The target is a bacterial carrier domain-containing protein.

Target sequence: MNDQEIFQKLQCVIRNVLGVKLEQITLNSILVKDLGAESIDLLDLSFLIEDEFKISIEHNEFEKEVKTRIPGGEFEKEGSLTPAALEELKKALPEVDRSRLVPGFRKAEIPSLLTVSVFVRLIRRKLEQGKQAS

Starting minibinder sequence: SYGNVFAVIDADTLHEAVLAFLWIIGRGIQNIKKAHSGPEADAEVEELVRDYRAQAEAFSERHGYPEALELFERLKDILTAR

Co-folded model of the target and the binder:
């Protein structure tokens, strides 16, 4: 399944979760800021994505990815991301607004970075892993 | 009959702990709905919800964090409406 096919399916799932029109849902749309997603909606979306694509998504997917790239380093200190974590997060999420990834950025704010394109890439990666794990 | 889910969650804030808790319960609901249909699924979901609601209530009271129960009820309503 290519990225365009993933995006078209994902677009319908997002519409069903958030009640927005399909034309509002672009690859660059920020789920929280642009489409009005709340924490509950992101959980709901994750479950529907798992069902639609027959994949498994972990609660802290992007935090786990970043942590593997800073072995022995701290991911956060008192709720704020460390400089090493910020740099690795920029690499892990190339689609997001990098101007927000500065000292003082909080771990709890990571979901607010997420664009539709981040999920397209996550889904593609998970589909590739599922071929290997089956 | 389910174990204390919050006891095994490693989170830095109350909000993060609640989101992890909701993830676990939401997955439980979805798994039941995949394995069963109709009245059987409804009965299994209701049992899971009853146990986990008690845990959300206890967490809300223990920490003065009413969002735990509030978010639990919202997620449960969303997932059971399908």
């Amino acid at each position: 399944m290519n990225d365009q096919e993933i995006f078209q399916k994902l677009q319908c799932v997002i519409r069903n979760v958030l009640g927005v029109k399909l034309e509002q849902i672009t690859l660059n749309s920020i789920l929280v800021k642009d489409l009005g997603a709340e924490s509950i909606d992101l959980l709901d979306l994750s479950f529907l994505i798992e069902d639609e694509f027959k994949i498994s998504i972990e609660h802290n997917e992007f935090e786990k990815e970043v942590k593997t790239r800073i072995p022995g380093g701290e991911f956060e200190k008192e709720g704020s991301l460390t400089p090493a974590a910020l740099e690795e997060l920029k690499k892990a999420l190339p689609e997001v607004d990098r101007s927000r990834l500065v000292p003082g950025f909080r771990k709890a704010e990571i979901p607010s970075l997420l664009t539709v394109s981040v999920f397209v890439r996550l889904i593609r990666r998970k589909l590739e892993q599922g071929k290997q794990a089956s | 009959s389910y174990g204390n889910v919050f006891a095994v969650i490693d989170a830095d804030t109350l909000h993060e702990a609640v989101l992890a808790f909701l993830w676990i319960i939401g997955r439980g609901i979805q798994n039941i709905k995949k394995a069963h249909s109709g009245p059987e699924a409804d009965a299994e979901v209701e049992e899971l919800v009853r146990d986990y609601r008690a845990q959300a209530e206890a967490f809300s009271e223990r920490h003065g964090y009413p969002e735990a129960l509030e978010l639990f009820e919202r997620l449960k309503d969303i997932l059971t409406a399908r």

All structures and outcomes are computed predictions, judged by interface scores, and none is an experimental measurement.

The first design makes two replacements in binder helix 1, W23I and G26W. W23 lies against target S46, F47, I57, E58 and H59, while G26 only grazes target F47. The design is far inferior to the start by the score, and no reliable binding arrangement is predicted. Loss of the broad indole ring, crowding at position 26, or both may be responsible.

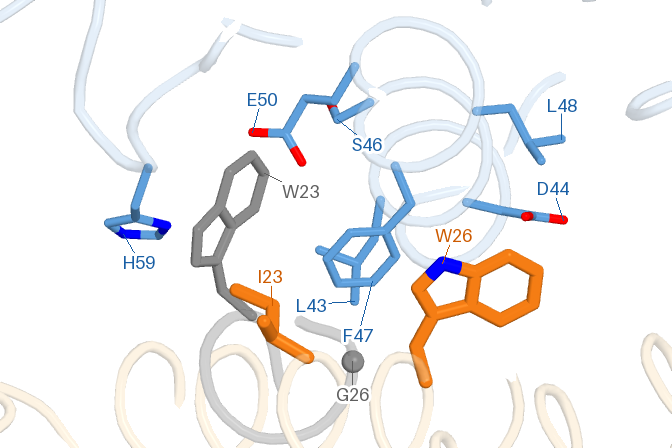
W23I and G26W near target L43, S46, F47 and H59, with old side chains in gray, new ones in orange and target residues in blue. In every panel, a dashed line is a polar contact in that particular model; only those that persist from model to model count as bonds in the text.

The start remains the working design and next receives P39E and R82H. Binder P39, in helix 2, has no stable target contact; the terminal R82 forms a salt bridge with target D44 and rests on target L48. This pair is inferior by the score. Binder E39 makes no lasting contact, and H82 keeps only the L48 contact, probably because histidine is shorter and mostly uncharged. A salt bridge from binder E16 to target K107 also disappears.

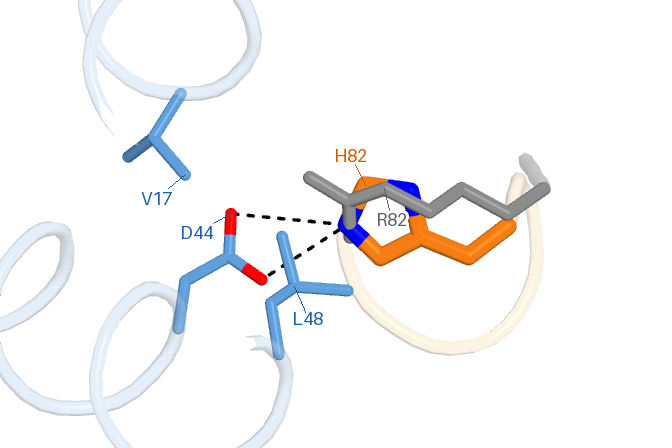
R82H beside target V17, D44 and L48.

L19D and I78R alter a helix 1 leucine that brushes target S39, L43 and H59 and a helix 3 isoleucine that touches target D44. The score is essentially unchanged. D19 hydrogen-bonds to target H59, and R78 adds a salt bridge with target D41 while still touching D44. The cost of stripping water from these charges may offset the new bonds, and neither replacement is kept.

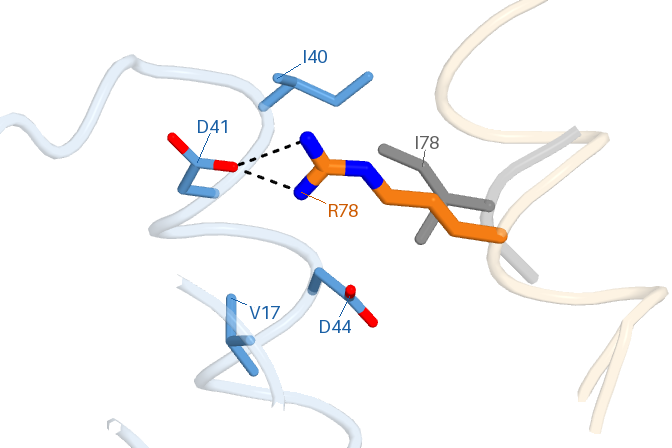
I78R with target I40, D41 and D44.

E16S replaces the helix 1 glutamate that pairs with target K107. The result is level with the working design, which stays in place. S16 has no persistent contact, suggesting that this salt bridge contributes little.

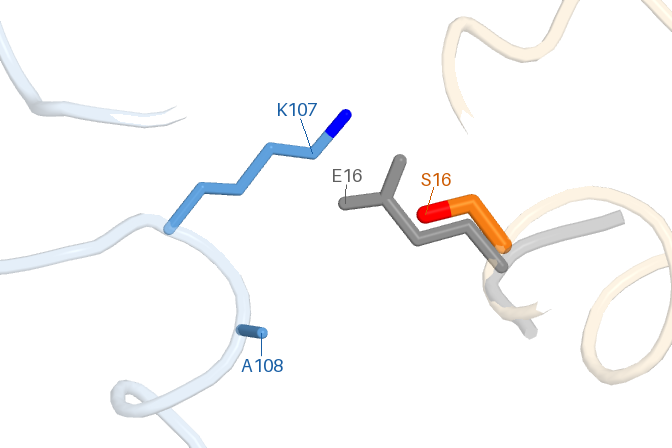
E16S near target K107 and A108.

The neighboring binder residue, in marginal contact with target S39, is changed by H15L. By the score, this makes no appreciable difference, and H15 is retained. The leucine finds no steady partner, consistent with a position at the rim of the interface.

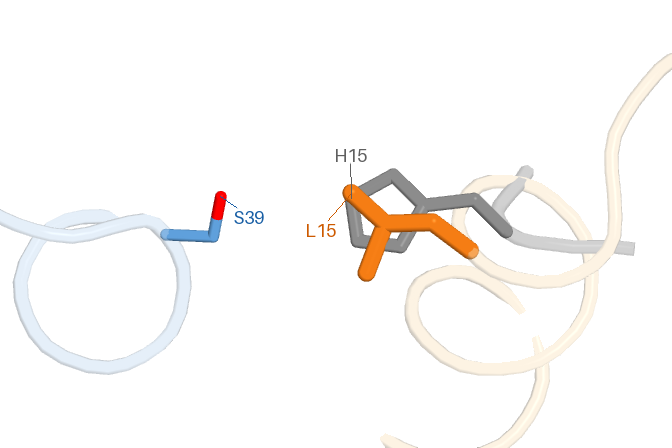
H15L and target S39.

R27M and R82M exchange two binder arginines for methionine. R27, in helix 1, forms a salt bridge with target E50 and a hydrogen bond to the backbone of target I57; R82 engages target D44 and L48. The score places this design far below the working design. The complex cannot be modelled with confidence, plausibly because methionine offers neither positive charge nor hydrogen-bond donors, though the two losses cannot be separated.

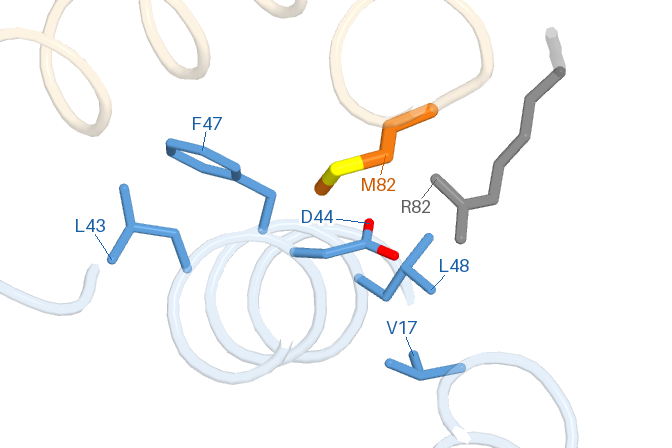
R82M, overlaid on the earlier design's pose, near target D44, F47 and L48.

In helix 3, L75I changes a residue that sits against target I40. The design scores about the same and is set aside. I75 touches both I40 and L43 of the target, but rearranging a side chain of the same size apparently adds little.

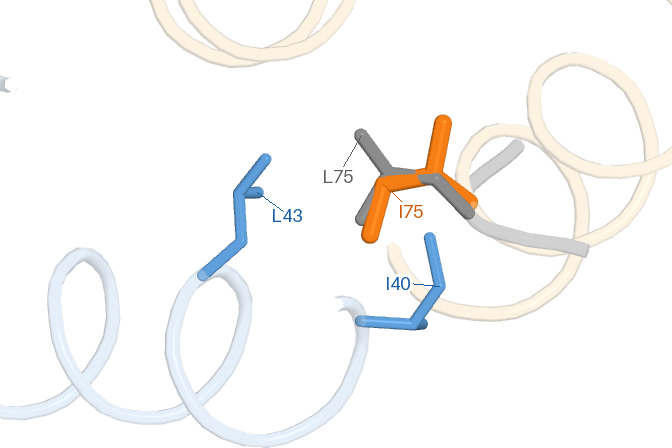
L75I with target I40 and L43.

The next design combines L75F, at that same contact with target I40, and D12S. Binder D12 occupies a loop, paired with target K107 but close to the like charge of target E76. By the score this design is superior, and it becomes the working design. S12 hydrogen-bonds to E76, while F75 spreads across target I40, L43, D44 and F47. Target F47 also gains contact with binder R27 and loses it with Q30 and L79. Relief of repulsion and fuller hydrophobic coverage are both plausible contributors.

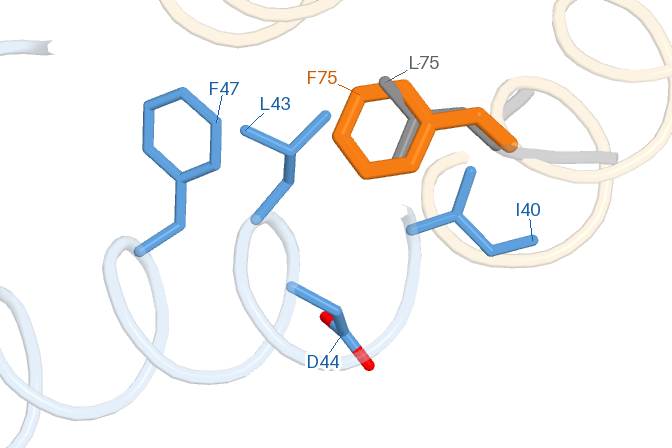
L75F among target I40, L43, D44 and F47.

V45I affects a position in binder helix 2 that has no regular target contact. The outcome is comparable by the score, so valine stays. The isoleucine likewise stays off the target, although binder Q30 regains contact with target F47.

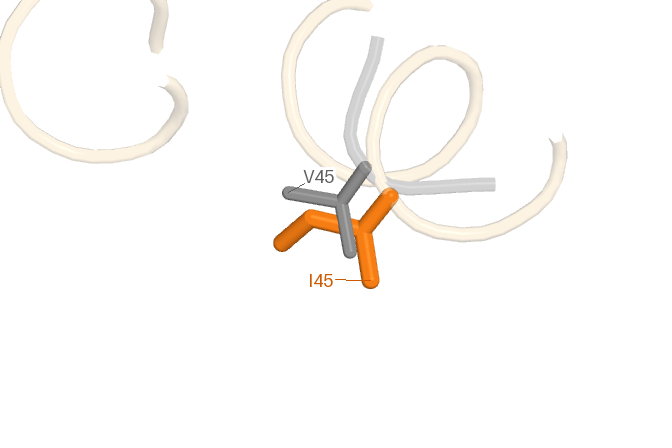
V45I, with no target residue close enough to be drawn.

W23I is now made alone, removing the ring that covers target L43, S46, F47, I57, E58 and H59. It proves inferior by the score. The binder adopts a different pose, with I23 against target L43, D44 and F47. Tryptophan probably helps set the orientation by spanning the target helix and the adjoining loop, a reach that isoleucine lacks.

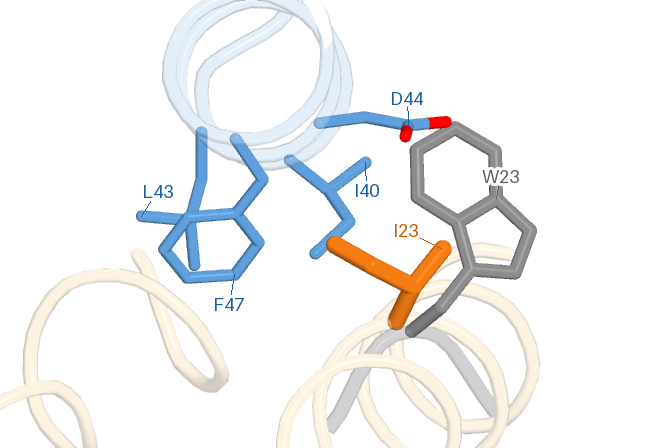
W23I, with the old binder overlaid on the new pose, near target I40, L43, D44 and F47.

L22E and R74M involve binder helices 1 and 3. L22 contacts target L43, and R74 pairs with target E38 while leaning on target I40. The combination is far inferior by the score and yields no dependable pose. Placing a carboxylate against a hydrophobic residue and removing a salt bridge could each be costly.

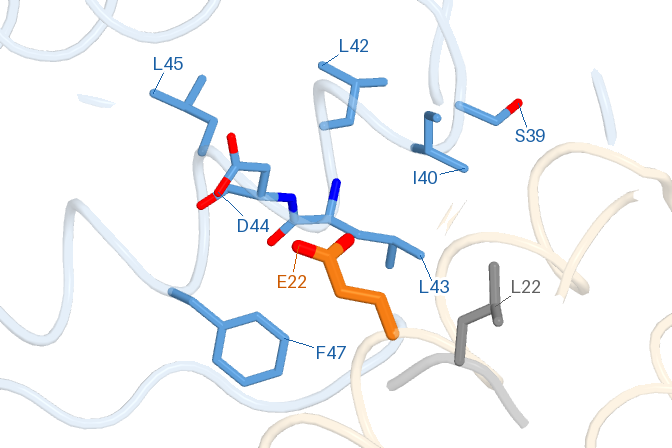
L22E, overlaid on the earlier design's pose, near target S39, I40, L43 and F47.

Near the end of helix 3, L79R replaces a leucine that now only skims target D44. This design is superior by the score and is carried forward. R79 forms a salt bridge with D44 and lies along target F47; elsewhere, binder Q30 gains a hydrogen bond to target D51, and F75 loses contact with D44. Arginine appears well suited to a spot where an acid adjoins an aromatic ring, since it combines a charged tip with a long nonpolar stem.

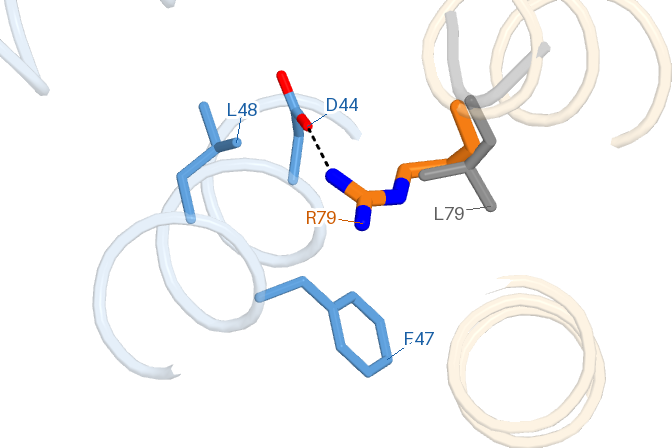
L79R beside target D44, F47 and L48.

L19E and G26M both fall in binder helix 1, where L19 rests on target S39 and G26 lightly touches target F47. The score marks the result as far inferior. E19 hydrogen-bonds to S39 and M26 reaches target L43 and F47, but binder W23 and R27 lose their hold on F47, and Q30 its bond to target D51. Methionine may be displacing its neighbors, although the added charge could also matter.

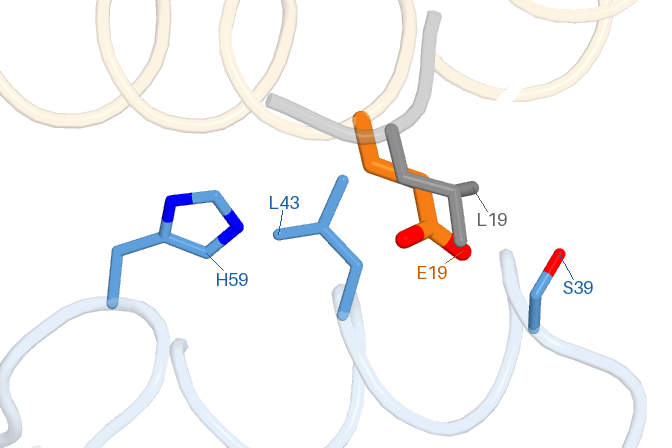
L19E with target S39, L43 and H59.

L19A shortens the same leucine at target S39, and the accompanying R27K replaces the arginine that contacts target F47, E50 and the I57 backbone. Again the design is far inferior by the score. A19 makes only glancing contact with target L43 and H59. K27 preserves the F47 contact and the E50 salt bridge but not the backbone hydrogen bond. The decline may reflect that missing bond, reduced packing at position 19, or both.

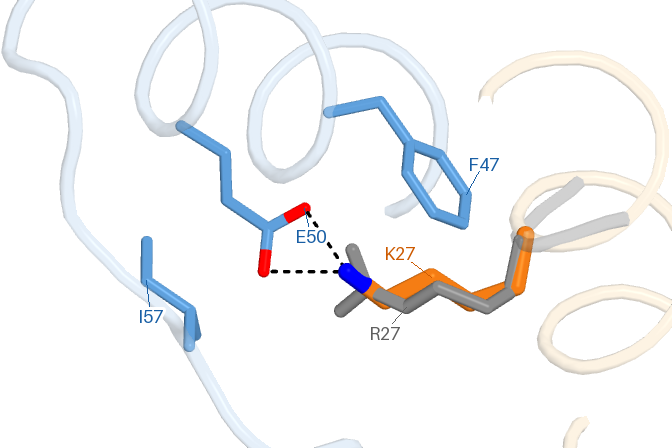
R27K with target F47, E50 and I57.

F75D puts aspartate in place of the binder ring lying on target I40, L43 and F47. This single replacement is far inferior by the score, and the binder has no well-defined placement. A short acid probably cannot cover this hydrophobic patch and may also be repelled by target D44.

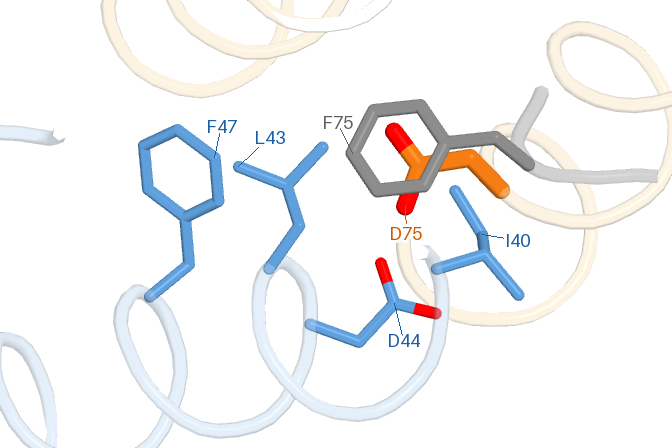
F75D near target I40, L43, D44 and F47.

V8R, in a binder loop, and Y52F, in helix 2, change residues with no sustained target contact. The pair is superior by the score and enters the working design. Neither new side chain engages the target. Binder E16 is no longer close to the like charge of target E63, but the contacts do not clearly explain the gain.

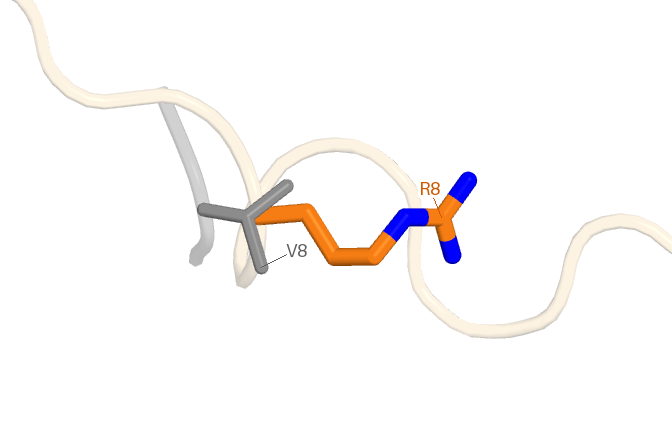
V8R, with no target residue near enough to be shown.

Q30T and R79L replace the helix 1 glutamine that hydrogen-bonds to target E50 and D51 and the arginine on target D44 and F47. Relative to the working design, the result is inferior by the score. T30 merely grazes F47 and L79 scarcely reaches D44, so the polar bonds at both positions are gone. The earlier gain from L79R alone suggests that its reversal accounts for at least part of the loss.

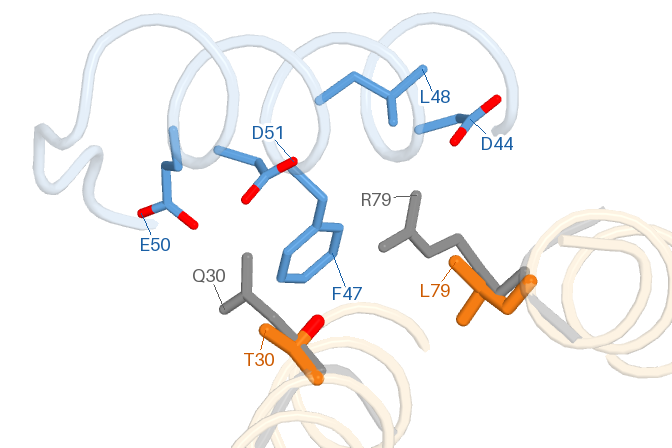
R79L and Q30T near target D44, F47, E50 and D51.

L19K and F75V change the binder leucine at target S39 and the phenylalanine on target I40, L43 and F47. By the score the design is far inferior, with no trustworthy model of the complex. Valine is probably too small to span the patch, and the lysine may add a penalty of its own.

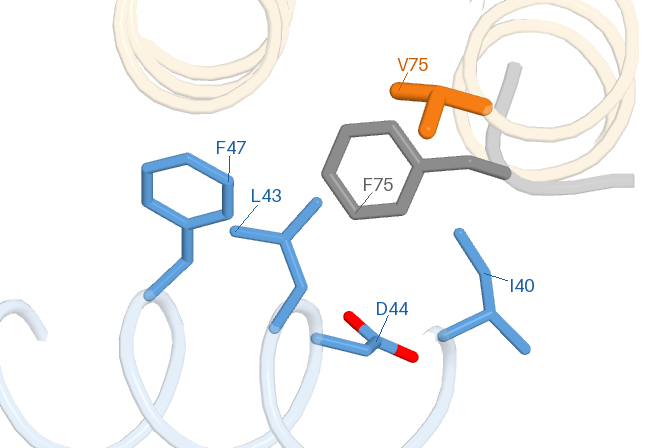
F75V near target I40, L43, D44 and F47.

The best design overall carries V8R, D12S, Y52F, L75F and L79R. It is far superior to the start by the score, and its interface is predicted with confidence.

Final sequence: SYGNVFARIDASTLHEAVLAFLWIIGRGIQNIKKAHSGPEADAEVEELVRDFRAQAEAFSERHGYPEALELFERFKDIRTAR

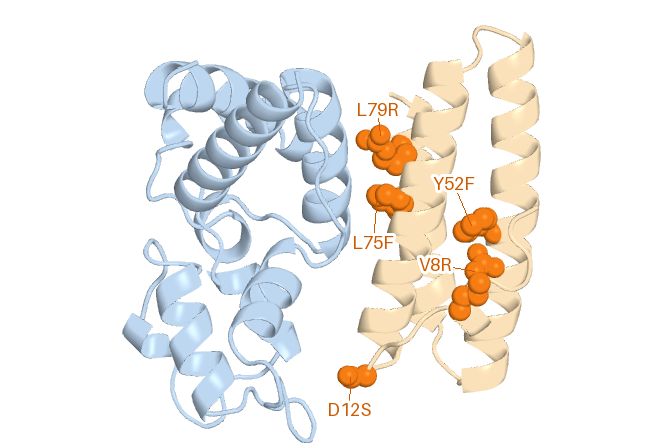
The final complex, with the target in pale blue, the binder in pale orange and side chains that differ from the start as orange spheres.

The predictions favor a binder that covers the hydrophobic patch of target I40, L43 and F47 and complements the acids around it. Large aromatic side chains at binder positions 23 and 75 form the center, supported by L19, L22, L71 and I78. Arginines line the edge: binder R27 meets target E50 and the I57 backbone, R74 meets target E38, and R79 and R82 share target D44. Neutral polar residues complete the site, with binder S12 bonding to target E76 and Q30 to target E50 and D51. Single replacements support W23, F75 and R79 directly, whereas the other preferences rest on paired replacements or modelled contacts.

The predictions disfavor isoleucine at binder position 23 and an acid at 75. Less certainly, they also argue against an acid at 22, bulk at 26 and removal of the other edge arginines. Additional contacts do not in themselves raise the score, particularly when they come at the expense of existing ones around target F47.